# Mutations in a nanobody designed against a maleylpyruvate isomerase N-terminal domain-containing protein

The starting design is a nanobody (VHH) modelled against a maleylpyruvate isomerase N-terminal domain-containing protein from Micrococcales. All structures and binding outcomes here are computed rather than measured.

Target: MTEHASQLCRQAQARLMHRVVQLTDKDIRSPSLLPDWTVGHVLTHLARNADAHSRRLSGALHGRDVPKYESGQEQRRNEIQEGSTRSAREIIADLNVSMSHLEEIFTQCTSSRVA

Starting design: QVQLVESGGGLVQAGGSLRLSCAVSGRSLSAYTMGWFRQAPGKEREFVATIRWSDGSTLYADSVKGRFTISRDTAKNMVFLQMNSLKIEDTALYYCAVINSGQTGNTPSEDYYYYWGQGTQVTVSS

Numbering is sequential along each chain, not by an antibody scheme. The binder initially meets the target through CDR3. Its N100 and Y114 lie against target V97, Q103 and Y114 engage target D51, and Q103, D111 and Y112 meet target R55. Binder E110 and D111 form salt bridges with target R64. Each trial is compared with the best design so far, the incumbent.

## Trial 1: G102→E

Here G102→E is examined, at a CDR3 glycine whose backbone hydrogen-bonds to target R48. Predicted binding is greatly diminished, and the starting design stays. No reliable placement emerges. Although glutamate could pair with arginine, the loop may need glycine's small size or backbone freedom.

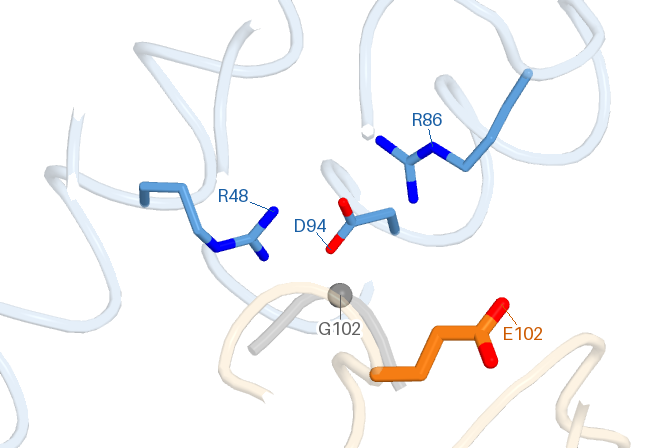
G102→E near target R48, R86 and D94, with the old side chain gray, the new one orange and target residues blue. In every panel, a dashed line is a polar contact in that particular model; the description keeps to bonds found in a majority of the models.

## Trial 2: E110→S

Binder E110, in CDR3, forms a salt bridge with target R64. For E110→S, predicted binding is much higher, and the variant becomes the incumbent. Serine makes no lasting contact, but the pose shifts and CDR1 joins the interface: R27 pairs with target E104, A31 meets target A93, and Y32 meets target V97. Binder T104 loses its bond to target E79, and D111 its packing against target R55. The salt bridge may have favored a pose that kept CDR1 away.

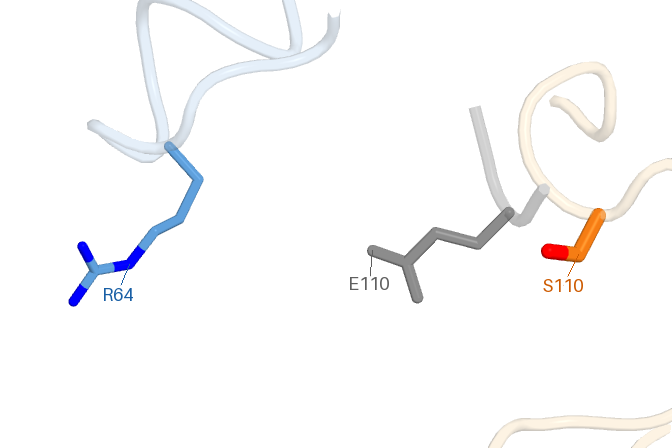
E110→S beside target R64.

## Trial 3: Y32→F/P108→Y/Y114→W

Binder Y32 rests against target V97, P108 in CDR3 has no persistent contact, and Y114 touches target V97 and H101 and hydrogen-bonds to target D51. Together, Y32→F/P108→Y/Y114→W are a predicted improvement for binding, and all are carried forward.

F32 keeps target V97, Y108 stays free, and W114 keeps target V97 and H101 but releases D51. Binder N100 now bonds to target D51 and S98 instead of D94, and R27 loses its salt bridge. Less polar rings may suit the valine, but no single mutation can be credited.

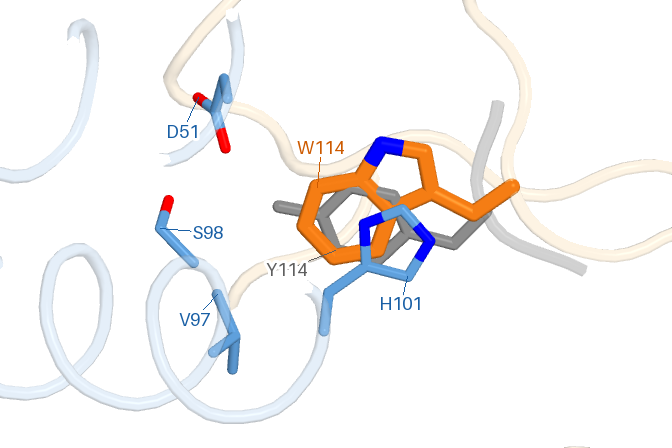
Y114→W with target D51, V97, S98 and H101.

## Trial 4: T107→R

Here T107→R is examined, at a CDR3 position without regular target contact. Predicted binding is sharply diminished, and the incumbent stands. Arginine also finds no partner, while binder R27 gains target V97 and S100, and binder R52 pairs with target E82. These contacts do not explain the loss.

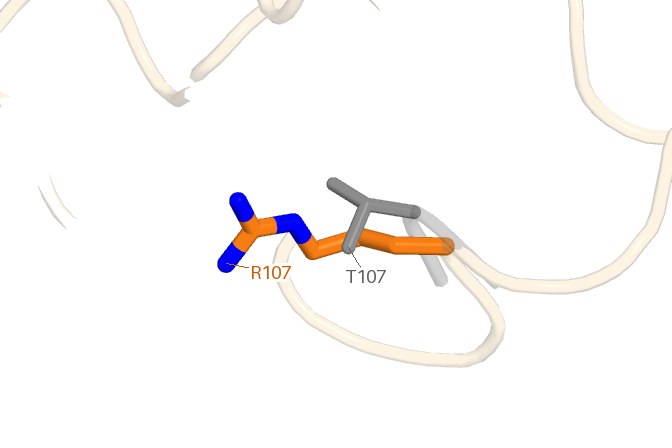
T107→R, with no target residue close enough to draw.

## Trial 5: S109→N

Binder S109, in CDR3, makes no consistent contact. For S109→N, predicted binding is steady, and the mutation is not kept. Asparagine is likewise unengaged, although binder N106 gains a hydrogen bond to target Q75. The position probably accepts either small polar residue.

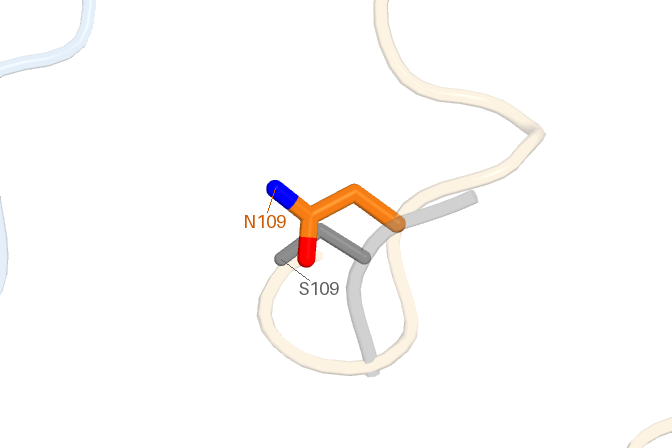
S109→N, with no target residue within drawing range.

## Trial 6: N100→D/T104→R/G105→Y

Binder N100 hydrogen-bonds to target D51 and S98, T104 grazes target E79 and E82, and the G105 backbone bonds to target E79. Introduced together, N100→D/T104→R/G105→Y are a major predicted setback for binding and are discarded. The complex cannot be modelled with confidence. Aspartate may repel target D51, and the larger residues may crowd the loop, but their effects cannot be separated.

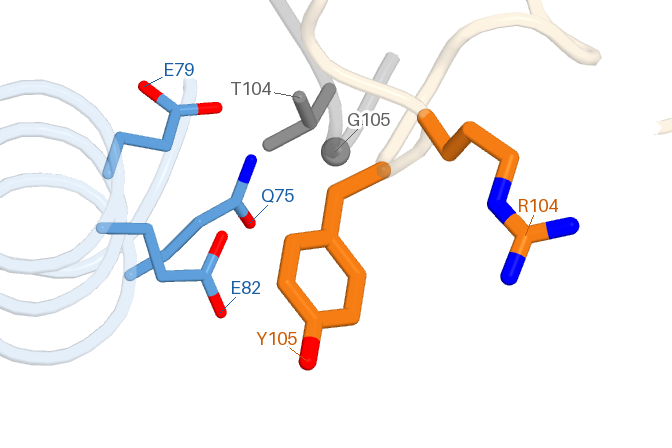
G105→Y and T104→R laid onto the earlier pose, near target Q75, E79 and E82.

## Trial 7: T104→I

Here T104→I is examined, where the binder's threonine brushes target E79 and E82. Predicted binding is essentially unaffected, so threonine stays. Isoleucine lies against target E82 and bonds through its backbone to target E79. Both residues are β-branched, suggesting that shape matters more here than the hydroxyl.

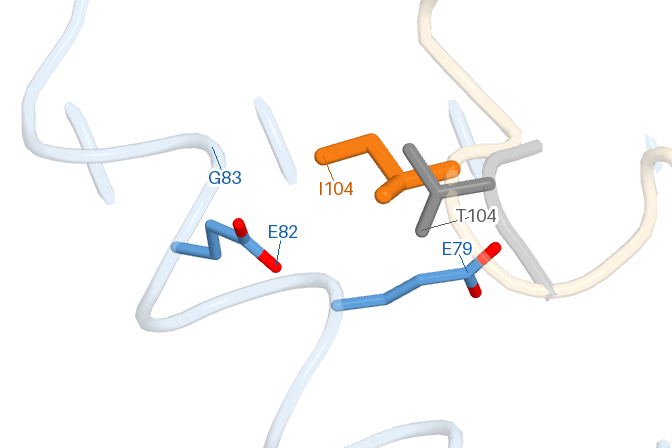
T104→I with target E79, E82 and G83.

## Trial 8: Y112→E

Binder Y112 lies against target R55. For Y112→E, predicted binding is much lower, and tyrosine is retained. Glutamate keeps the contact and adds a salt bridge to that arginine. Binder Q103 trades target D51 for R55, while binder R27 and N100 gain bonds to target N96 and D94, respectively. An exposed charge pair is probably a poor substitute for a broad ring against arginine, especially near target E70.

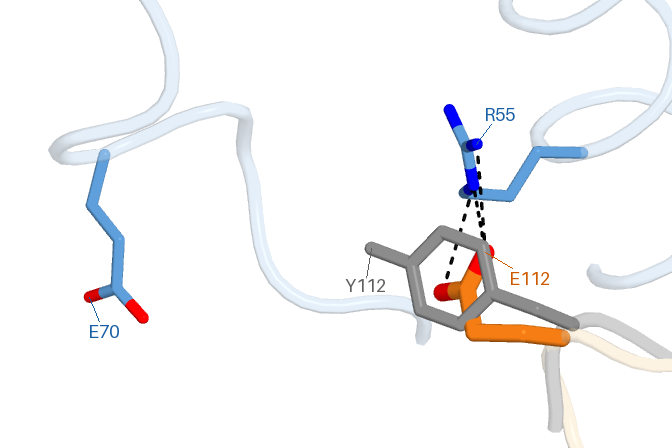
Y112→E with target R55 and E70.

## Trial 9: A31→L/F32→Y/W114→Y

Binder A31, F32 and W114 all touch target V97, with A31 also meeting target A93 and W114 target H101. Introduced into this binder, A31→L/F32→Y/W114→Y are a large predicted setback, leaving the incumbent in place.

Those contacts persist. Binder Y114 and Q103 hydrogen-bond to target D51, while N100 switches from it to target D94. The restored tyrosines may displace N100, or leucine may be too bulky; the trial cannot tell which matters.

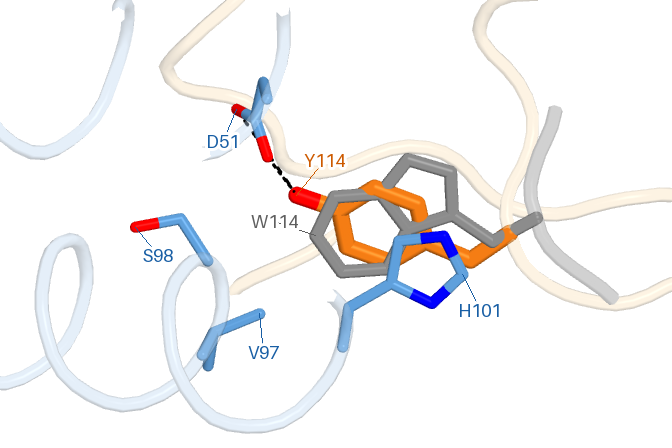
W114→Y with target D51, V97, S98 and H101.

## Trial 10: F32→V

Here F32→V is examined, at the CDR1 ring touching target V97. Predicted binding is strongly diminished, and phenylalanine stays. Valine loses the contact, and binder N100 again leaves target D51 for D94, though R27 regains target E104 and W114 reaches target D51. Valine is probably too short to cover this hydrophobic spot.

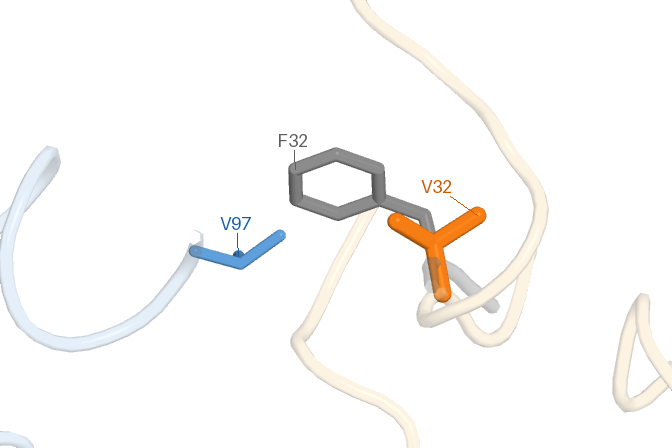
F32→V beside target V97.

## Trial 11: Y112→W

The ring of binder Y112 sits against target R55. For Y112→W, predicted binding is about level, and the incumbent is unchanged. Tryptophan contacts target R55 and E70, and the binder's T104 backbone bonds to target E79. Set beside the glutamate result, this suggests that the site favors a large aromatic face.

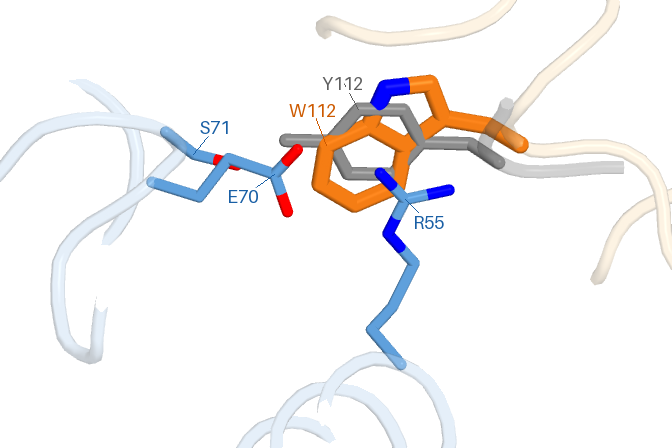
Y112→W with target R55, E70 and S71.

## Trial 12: N100→E

Binder N100 links target D51 and S98 by hydrogen bonds. Introduced alone, N100→E is a severe predicted setback for binding and is dropped. No dependable pose results. Glutamate is longer, cannot donate hydrogen bonds as the amide does, and would probably bring negative charge close to target D51 and D94.

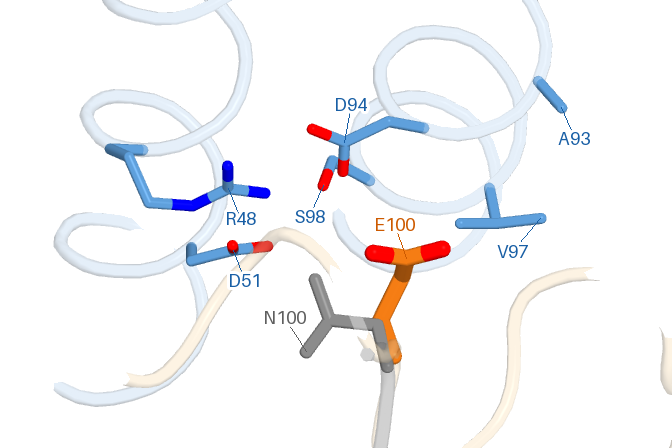
N100→E laid onto the earlier pose, among target R48, D51, A93, D94, V97 and S98.

## Trial 13: S28→I

Here S28→I is examined, at a CDR1 serine with no sustained target contact. Predicted binding is enhanced, and the variant becomes the incumbent. Isoleucine settles against target A93, N96 and V97, and binder Y112 gains a hydrogen bond to target S71. The larger nonpolar side chain probably extends the hydrophobic patch begun by binder A31 and F32.

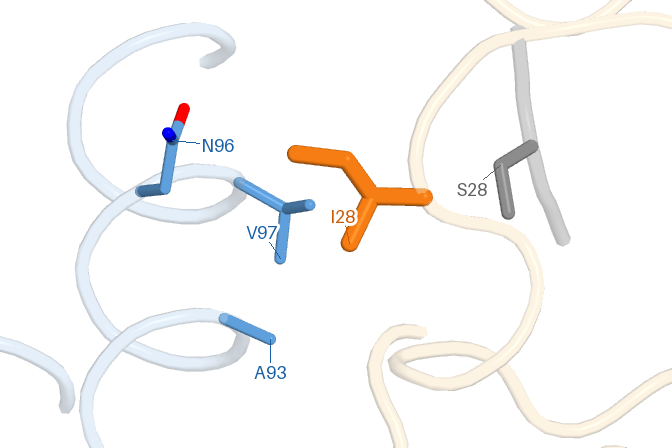
S28→I with target A93, N96 and V97.

## Trial 14: F32→Y/N100→Q/N106→S

Binder F32 touches target V97, N100 bonds to target D51 and S98, and N106 bonds to target Q75. For F32→Y/N100→Q/N106→S, predicted binding is far lower, and none is kept. The binder's placement becomes uncertain. Glutamine's extra length may misplace the amide, but the other mutations could also contribute.

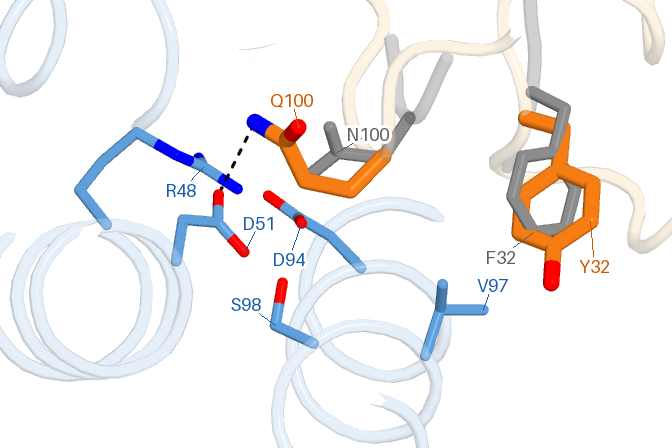
N100→Q and F32→Y near target R48, D51, D94, V97 and S98.

## Trial 15: T104→H

In the incumbent, T104 hydrogen-bonds to target E82. Introduced here, T104→H is a large predicted setback for binding, so threonine remains. Histidine contacts and bonds to target D51 instead. Binder Y112 loses its bond to target E70, and binder D111 comes close to that like-charged residue. Unlike isoleucine, the ring seems to rearrange the loop's contacts unfavorably.

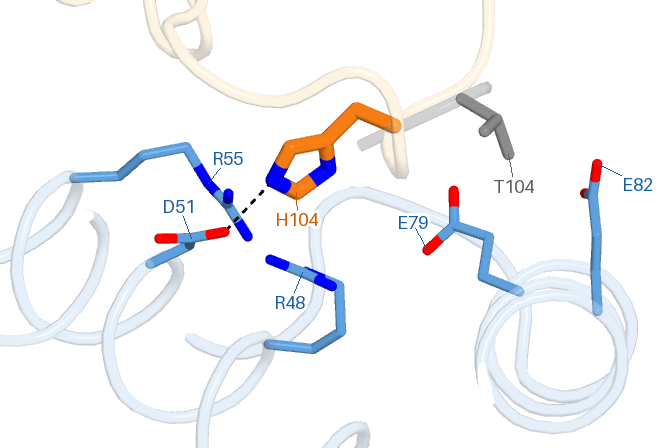
T104→H with target R48, D51, R55, E79 and E82.

## Trial 16: Q103→K/Y112→H/W114→T

Here Q103→K/Y112→H/W114→T are examined. Binder Q103 touches target D51, Y112 engages target R55, E70 and S71, and W114 covers target V97 and H101. Predicted binding is greatly diminished, and the incumbent holds. No convincing complex is found. Shrinking both aromatics plausibly removes much of the contact surface, though lysine's share is unknown.

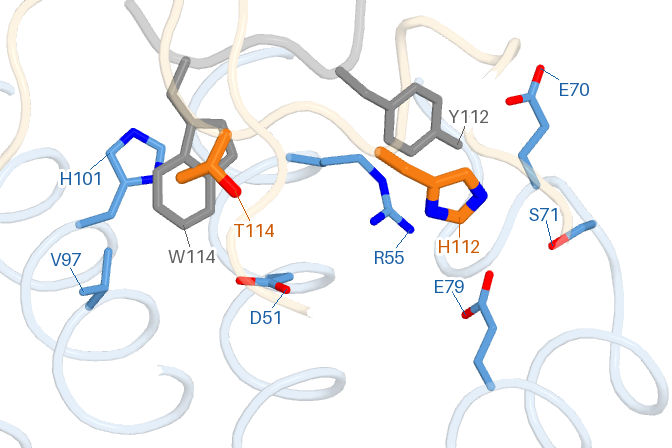
Y112→H and W114→T near target D51, R55, E70, S71, E79, V97 and H101.

## Trial 17: N100→F

The amide of binder N100 bonds to target D51 and S98. For N100→F, predicted binding is much lower, and asparagine is kept. The binder adopts a different pose, with phenylalanine against target R48, E79, E82, G83 and R86. As with the other replacements here, the original site appears to favor a short, neutral hydrogen-bonding side chain.

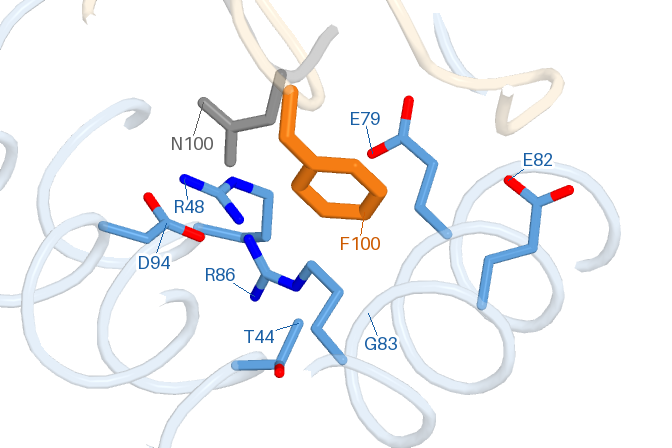
N100→F with the old binder laid onto the new pose, near target T44, R48, E79, E82, G83, R86 and D94.

## The final design and what the target favors

The best design comes from trial 13 and carries S28→I/Y32→F/P108→Y/E110→S/Y114→W. Its modelled interface is confident, and its predicted binding is far better than the starting design's.

Final design: QVQLVESGGGLVQAGGSLRLSCAVSGRILSAFTMGWFRQAPGKEREFVATIRWSDGSTLYADSVKGRFTISRDTAKNMVFLQMNSLKIEDTALYYCAVINSGQTGNTYSSDYYWYWGQGTQVTVSS

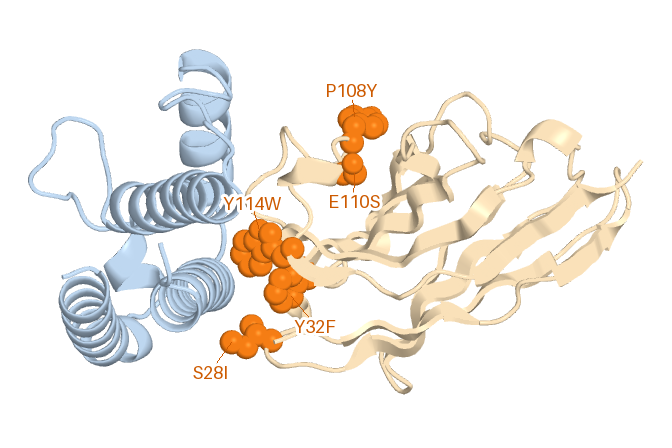
The final complex, with the target pale blue, the binder pale orange and side chains that differ from the start as orange spheres.

The predictions favor nonpolar cover around target A93, V97 and H101, supplied by binder I28, A31, F32 and W114. Isoleucine is preferred to serine at 28, and a ring to valine at 32. Target D51 and S98 favor asparagine at binder position 100, and target R55 a large aromatic, tyrosine or tryptophan, at 112. Binder G102 is best left as glycine, and position 104, beside target E79 and E82, accepts threonine or isoleucine. Binder Q103, G105, N106, D111 and Y115 complete the interface at target D51, E79, Q75, R55 and E104, respectively.

The predictions disfavor glutamate at binder positions 100, 102, 110 and 112, even where it forms a salt bridge, as well as phenylalanine at 100, histidine at 104 and arginine at 107. On this largely helical surface, well-fitted nonpolar and neutral polar side chains fare better than added charge.